Interviewer: Which surface of the target does this nanobody cover?

Designer: Mostly helical surface and the C-terminal tail of a hemerythrin-like domain-containing protein from Fibrobacter sp. All structures and binding outcomes here are computed, not measured.

Interviewer: The target sequence is: MDDVAHYQLGIDEMDVQHQYLFKLFDSLERGTTVSNSTAMKNVLAEIERFLNFHLHAEEYLMRIYEFPGFAVHQSDHENAVTKFLQFLDDFDAGRLNPAALRIFLTGWLMEHSRQSDSLYAVYIKKKREEVFNSAVS

The starting nanobody is: EVQLVESGGGLVQAGESLRLSCAASGSIFGIIFDGWYRQPPGKQREGVAAIFPPGSKHYAESVKGRFAISKANAKNTVYLQMNSLRPEDTAVYYCKVVKPAVVYWGQGTQVTVSS

The predicted pose of the binder on its target:
Amino acid sequence: MDDVAHYQLGIDEMDVQHQYLFKLFDSLERGTTVSNSTAMKNVLAEIERFLNFHLHAEEYLMRIYEFPGFAVHQSDHENAVTKFLQFLDDFDAGRLNPAALRIFLTGWLMEHSRQSDSLYAVYIKKKREEVFNSAVS
Amino acid sequence: EVQLVESGGGLVQAGESLRLSCAASGSIFGIIFDGWYRQPPGKQREGVAAIFPPGSKHYAESVKGRFAISKANAKNTVYLQMNSLRPEDTAVYYCKVVKPAVVYWGQGTQVTVSS
């Protein structure tokens, strides 16, 4: 069975971005056996760029819907980025373990999506229904 | 403040198509909803179609597959493409835009579908 179905939020743009992130994380093990190679630098740069883009897109969505749990959610994002930056330090020192990074990123995104993203998704979907069903001001 | 102006209504035969436009004046930031509603003769206003940030769409069951909502952000304009029109689609159509604390409605445009 496809694991993607277990982590879908029902917010199409976020679900697509999650799928791309998992694909990027998966590439850490398949294509990169040398921790300081140019290929590894390119993959890490793309992960950093897209992860930051995705996290900010989620935070923007939460802000415009005024999701009450925004601050806690943002703190979880900040913690994950801090841990990711520690792996980037390991890369610069020639000590990156790409499999460990893949495990961290994949595990974090799975758990974060299920436990944290689901909360804003439920909130937003309920708000959307309320707004649509209000035919008078 | 946002002002909404609908256009594109008129009289058509059953089975024909119309395209409604809702042009918005004002700020597009903070919008959580763009939508179309209709009020049939003697009935309450009802939801027809909606767009939610960042782009999700929703349709009333009675119009699924026949109507399509879209938005041109560069023009601040929301469209409703209405295909395979039926006499029961006859109504005044209104656009609605929502920010977290404020709801904006257009003045309405009449759509009449004759058999």
């Amino acid at each position: 069975m496809d694991d993607v179905a277990h982590y879908q939020l029902g917010i199409d743009e976020m679900d697509v971005q999650h799928q791309y992130l998992f694909k990027l994380f998966d590439s850490l093990e398949r294509g990169t056996t040398v921790s300081n190679s140019t290929a590894m630098k390119n993959v890490l740069a793309e992960i950093e760029r897209f992860l930051n883009f995705h996290l900010h897109a989620e935070e923007y969505l939460m802000r415009i819907y005024e999701f009450p749990g925004f601050a806690v959610h943002q703190s979880d994002h900040e913690n994950a980025v801090t841990k990711f930056l520690q792996f980037l330090d390991d890369f610069d020192a020639g000590r990156l373990n790409p499999a460990a990074l893949r495990i961290f990123l994949t595990g974090w995104l799975m758990e974060h999506s299920r436990q944290s993203d689901s909360l804003y998704a439920v909130y937003i979907k309920k708000k959307r229904e309320e707004v649509f069903n209000s035919a008078v001001s | 403040e946002v002002q909404l102006v609908e256009s594109g209504g008129g009289l058509v035969q059953a089975g024909e198509s119309l395209r409604l436009s809702c042009a918005a004046s004002g700020s597009i930031f903070g919008i959580i909803f763009d939508g179309w509603y209709r009020q049939p003769p003697g009935k309450q206003r009802e939801g027809v179609a909606a767009i939610f940030p960042p782009g999700s769409k929703h349709y009333a069951e009675s119009v699924k597959g026949r109507f399509a909502i879209s938005k041109a952000n560069a023009k601040n304009t929301v469209y409703l493409q209405m295909n395979s029109l039926r006499p029961e689609d006859t109504a005044v159509y209104y656009c609605k835009v929502v920010k977290p604390a404020v709801v904006y409605w257009g003045q309405g445009t009449q759509v009449t579908v004759s058999s």

Where do they meet?

Designer: Numbering sequentially along each chain, the binder's CDR1 meets target Ile64, Tyr65, Val131 and Phe132, and CDR2 reaches target Glu13 and Arg128. CDR3 and the framework hold the tail.

Interviewer: Is binding preserved, improved or reduced following I31V?

Designer: Preserved, in the prediction. Either side chain at this CDR1 position only grazes target Ile64, so the missing carbon probably matters little. We keep the starting design.

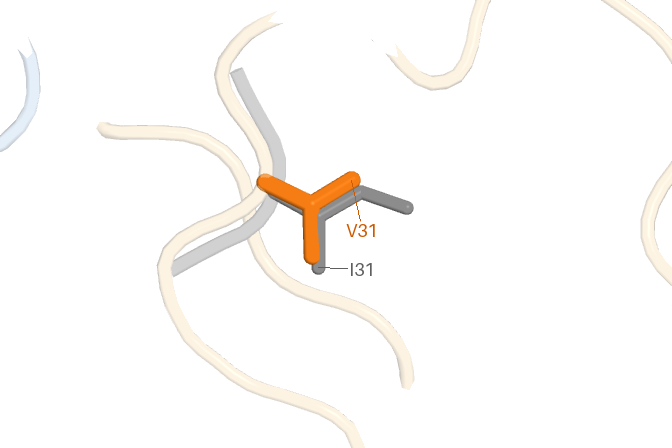
I31V, with the old side chain gray and the new orange; target residues, blue in close-ups, are too distant to appear here. The close-ups each come from a single predicted structure, whose polar contacts are dashed; a bond that most other predictions lack is treated as absent in the text.

Interviewer: Does P54V+P100N+V103N push affinity up or down?

Designer: Far down, as modelled. Binder Pro54 normally rests against target Glu13, and Pro100 against target Glu66, while Val103 has no stable contact. The candidate cannot be placed reliably, so the cause is unclear.

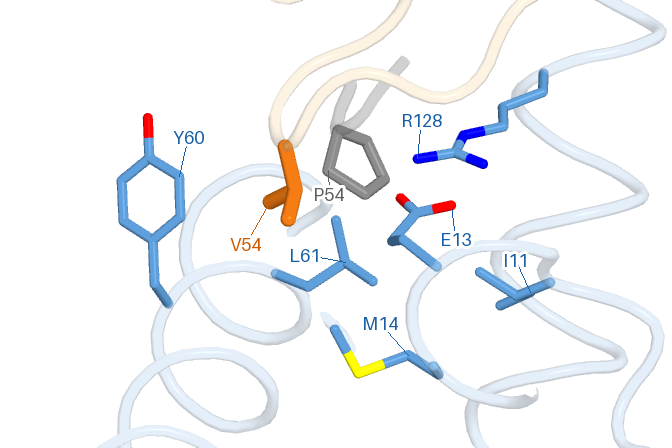
P54V near target Glu13, Met14 and Leu61.

Interviewer: How would you classify I32V+G55Y+S56E?

Designer: Predicted to be affinity-reducing. It shortens binder Ile32, which contacts target Ile64 and Tyr65, enlarges Gly55 beside target Glu13, and replaces the serine bonded to target Arg128. The new contacts are too uncertain to assign blame.

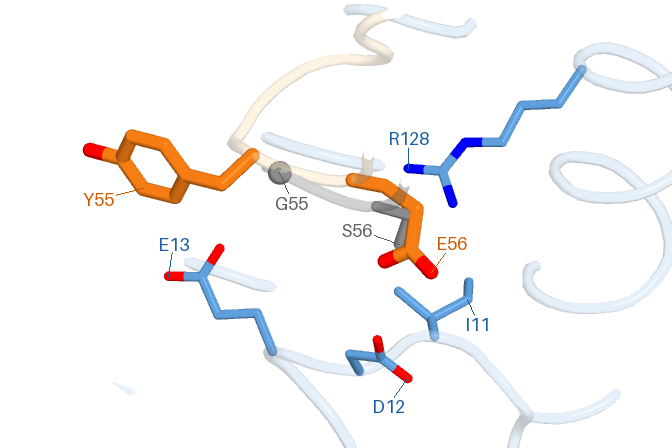
G55Y+S56E near target Asp12, Glu13 and Arg128.

Interviewer: Should I31V+S56A+K96D go forward?

Designer: No; it is expected to undermine binding severely. Binder Ser56 hydrogen-bonds to target Arg128, and Lys96, in CDR3, to the backbone of target Val131 and Ser134. No dependable arrangement emerges, but neither replacement side chain can donate those bonds.

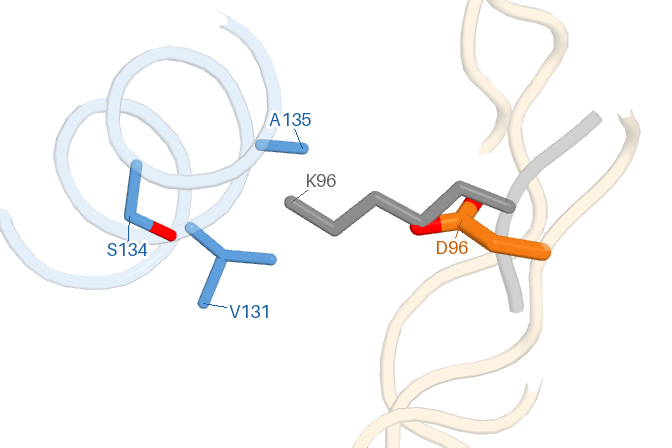
K96D beside target Val131, Ser134 and Ala135.

Interviewer: What happens to binding following I32F+A50F+F52Q?

Designer: Predicted binding is greatly reduced. Binder Ile32 and Ala50 already touch target Tyr65 and Phe132 respectively, so rings might crowd them, while Phe52's ring is removed from target Arg128. Without a trustworthy complex, that remains conjecture.

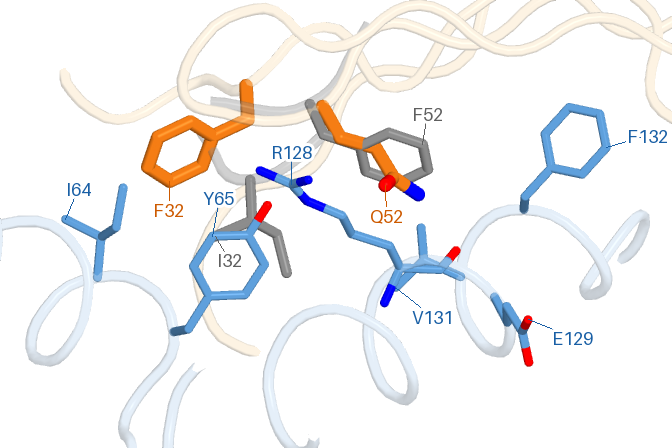
I32F+F52Q laid onto the earlier design's pose, near target Ile64, Tyr65 and Arg128.

Interviewer: Your opinion on F33L: up or down?

Designer: Up, by prediction, making it the best design so far. This CDR1 leucine still lies against target Val131 and Phe132. Binder Pro53 gains target Tyr65, and Ile32 trades target Ile64 for Lys127, though some framework contacts go. A smaller hydrophobic group may let the loops settle better.

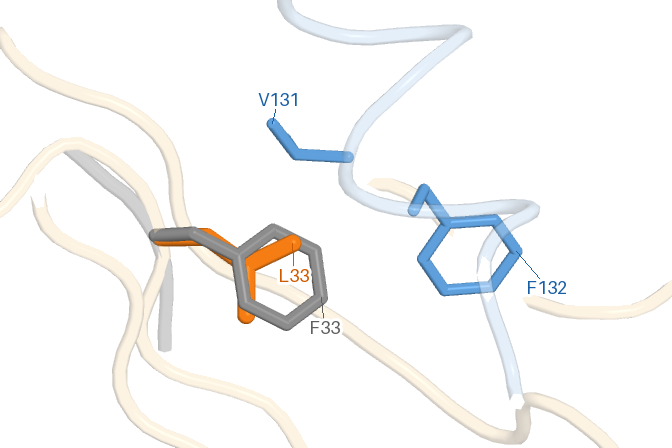
F33L beside target Val131 and Phe132.

Interviewer: With Leu33 carried forward, is G30D enhancing, reducing or neutral?

Designer: Neutral, as computed. The CDR1 aspartate adds a hydrogen bond to target Tyr60 and touches target Ile64, but losses around binder Pro53 may offset that. It is not kept.

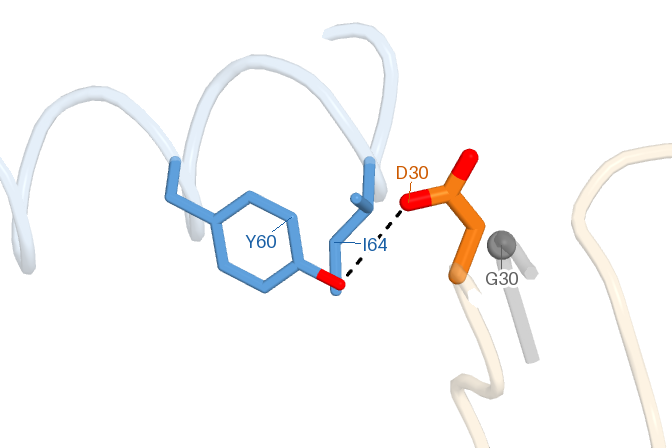
G30D beside target Tyr60 and Ile64.

Interviewer: Does P53I belong in the next round?

Designer: Optional; predicted binding is unaffected, so proline stays. Isoleucine keeps the same CDR2 contacts with target Ile64, Tyr65 and Arg128, suggesting that either nonpolar residue serves.

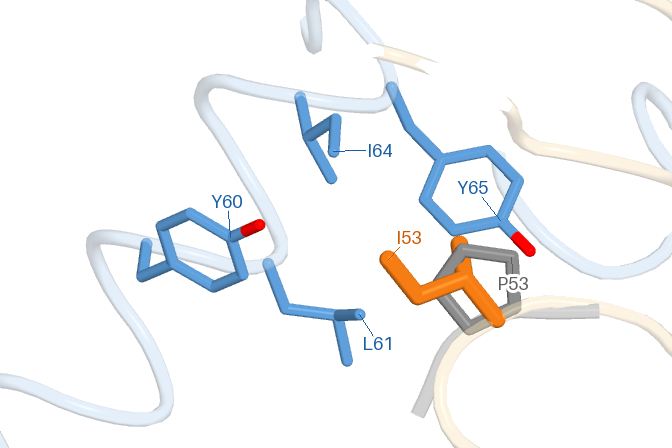
P53I near target Leu61, Ile64 and Tyr65.

Interviewer: How does binding fare following A50F+P54V+K96L?

Designer: It is predicted to fall sharply. The replaced residues contact target Phe132, the Glu13 and Leu61 patch, and the backbone leading into the tail, respectively. Leucine cannot supply lysine's hydrogen bonds, but the placement is uncertain and no substitution is isolated.

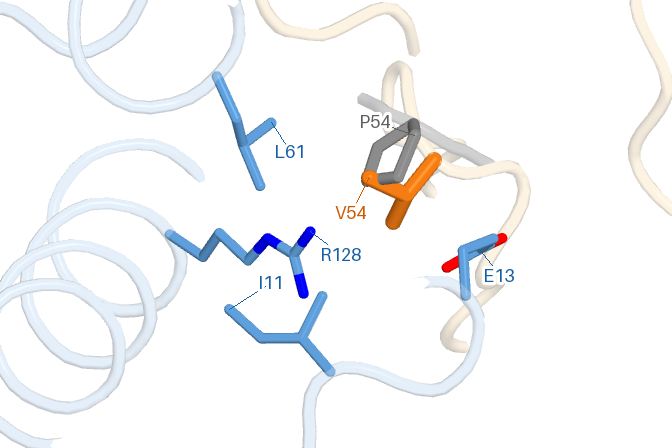
P54V laid onto the earlier design's pose, near target Ile11, Glu13 and Leu61.

Interviewer: Which way does F52Q alone push affinity?

Designer: Far down, in the model. Binder Phe52, in CDR2, lies against target Arg128, and aromatic faces suit arginine's flat, charged group. Losing that pairing is a plausible cause, although the candidate finds no convincing fit to inspect.

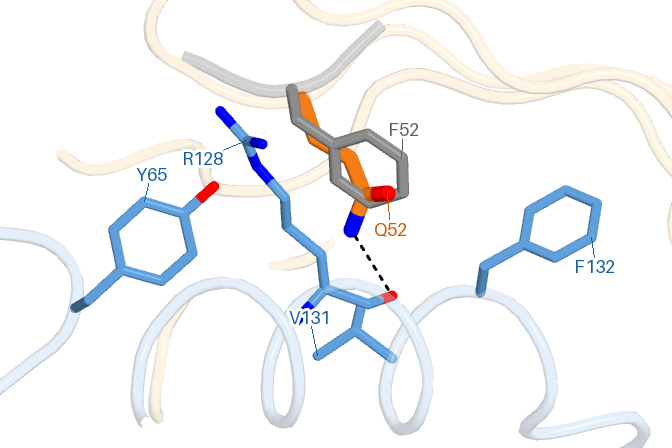
F52Q near target Arg128, Val131 and Phe132.

Interviewer: How would you class S56H?

Designer: Affinity-enhancing, by prediction, so it joins Leu33 in the best design so far. This CDR2 position swaps a hydrogen bond to target Arg128 for packing against it, while binder Phe52 gains target Val131 and Phe132. A ring may cover the arginine better than a small hydroxyl.

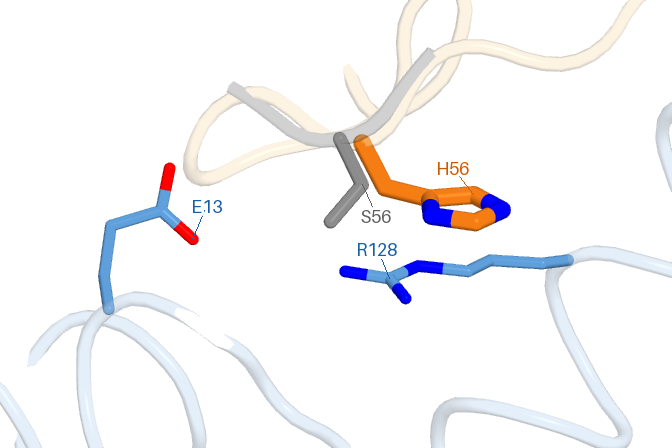
S56H beside target Glu13 and Arg128.

Interviewer: Should P54H be added?

Designer: No; modelled binding suffers badly. Histidine still touches target Glu13 and Leu61 but loses Ile11, and neighbouring binder Pro53 loses its backbone hydrogen bonds to target Tyr65 and Arg128. A polar ring may sit poorly on this partly hydrophobic patch, displacing CDR2.

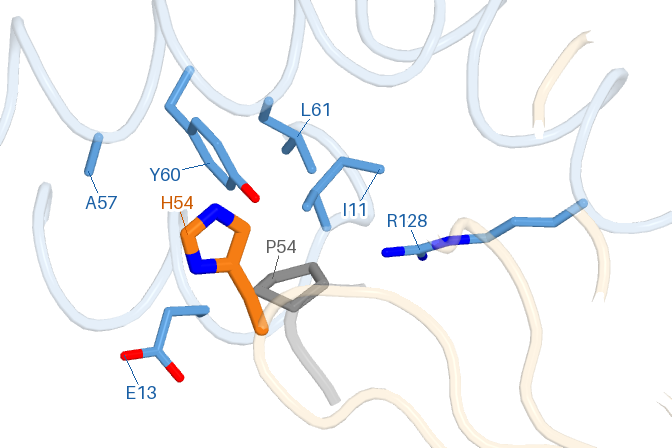
P54H near target Ile11, Glu13 and Leu61.

Interviewer: Does K96Q preserve, improve or reduce binding?

Designer: The prediction is reduced binding. The hydrogen bonds to the backbone of target Val131 and Ser134 disappear, and glutamine merely brushes target Ala135. It probably lacks the reach and charge that suit those carbonyls.

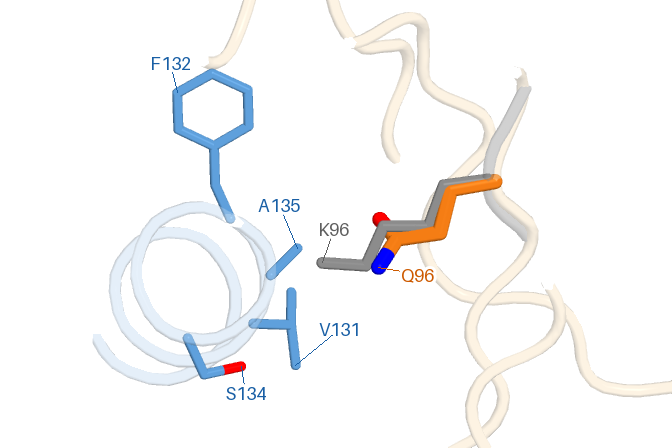
K96Q near target Val131, Ser134 and Ala135.

Interviewer: Up or down for G30W+G55Y+P100V?

Designer: Down, as computed. Tryptophan covers target Tyr60, Arg63 and Ile64, tyrosine meets target Glu13, and valine keeps target Glu66. Binder Pro54 loses target Ile11, but the contacts do not clearly explain the decline.

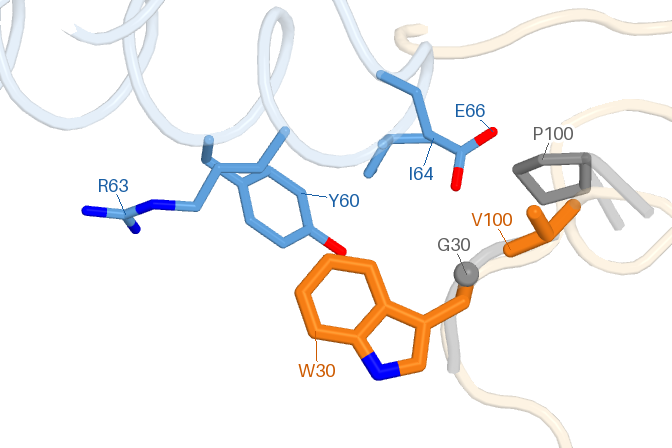
G30W+P100V near target Tyr60, Arg63, Ile64 and Glu66.

Interviewer: Which category does P100K fall into?

Designer: Neutral, in the prediction, so proline stays. Lysine might seem a natural partner for target Glu66, but from this CDR3 position it only skims the residue that proline rests against.

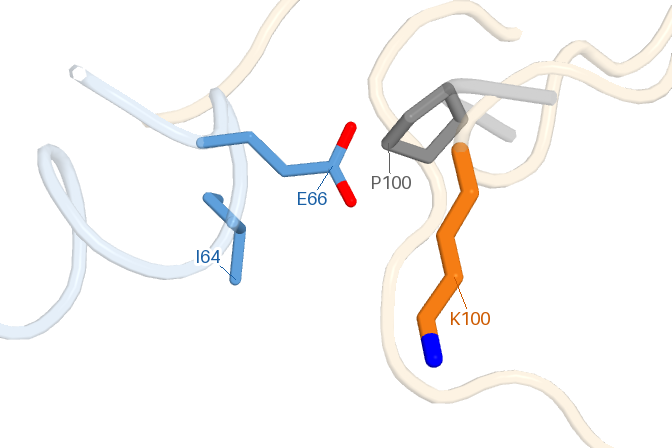
P100K beside target Ile64 and Glu66.

Interviewer: Should G30D+P54F+H56Y go forward?

Designer: Yes; it is predicted to boost binding and becomes the best design so far. Binder Asp30 hydrogen-bonds to target Tyr60, Phe54 exchanges target Ile11 for Met14 while keeping Glu13 and Leu61, and Tyr56 maintains a ring against target Arg128. Phenylalanine may suit that greasy patch better than histidine does, but no single substitution can take the credit, and G30D alone is neutral in an earlier design.

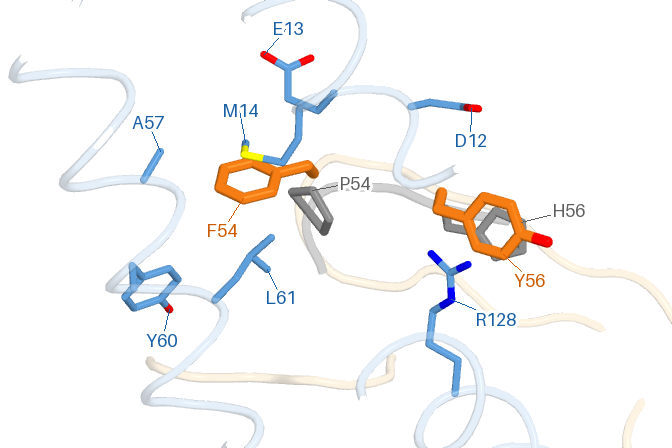
P54F+H56Y near target Glu13, Met14, Leu61 and Arg128.

Interviewer: Is binding preserved, improved or reduced following V102G?

Designer: Preserved, as modelled. Neither residue at this CDR3 position makes lasting contact with the target, and valine stays.

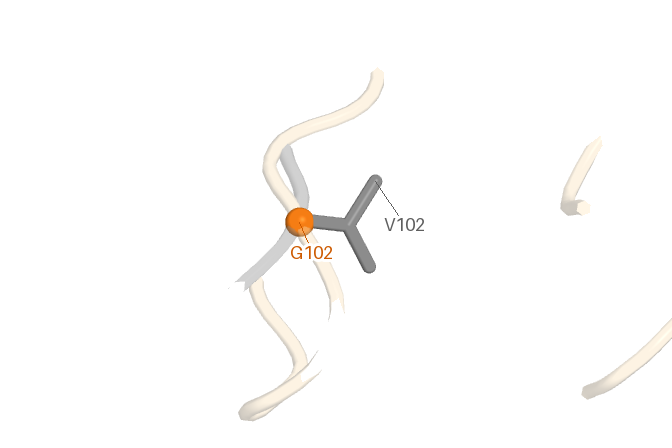
V102G, with no target residue near enough to draw.

Interviewer: Which way does K96M move affinity?

Designer: Far down, by prediction. Methionine hardly reaches target Ala135, and the bonds to the backbone of target Val131 and Ser134 vanish, as does binder Tyr37's bond to Val131. Methionine approaches lysine's length, so the charged amino group is probably what matters.

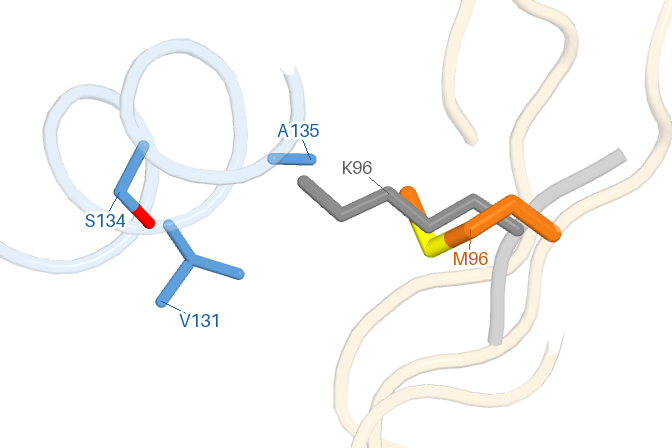
K96M beside target Val131, Ser134 and Ala135.

Interviewer: Which design is best overall?

Designer: The one carrying G30D+F33L+P54F+S56Y relative to the start. Its predicted binding is far better, and its interface is modelled with confidence.

Its sequence is: EVQLVESGGGLVQAGESLRLSCAASGSIFDIILDGWYRQPPGKQREGVAAIFPFGYKHYAESVKGRFAISKANAKNTVYLQMNSLRPEDTAVYYCKVVKPAVVYWGQGTQVTVSS

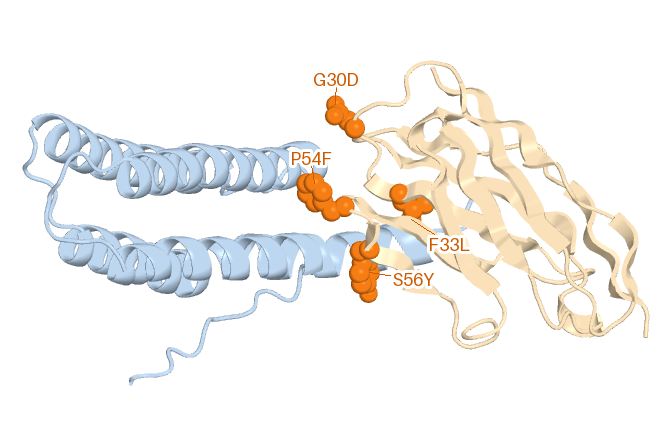
The whole final complex, with the target pale blue, the binder pale orange and the side chains of G30D+F33L+P54F+S56Y as orange spheres.

Interviewer: What does this target want from a binder?

Designer: The predictions favor lysine at binder position 96, bonding to the backbone of target Val131 and Ser134, with framework Tyr37, Arg45 and Trp105 along the tail. They favor rings at binder positions 52 and 56 against target Arg128, and leucine over phenylalanine at 33 against target Val131 and Phe132. Proline or isoleucine serves at 53. Binder Phe54, against target Met14 and Leu61, and Asp30, against target Tyr60, are favored as a package with Tyr56.

They argue against replacing binder Lys96, putting glutamine at 52 or histidine at 54, and assuming that bulkier residues help simply because they touch more of the target.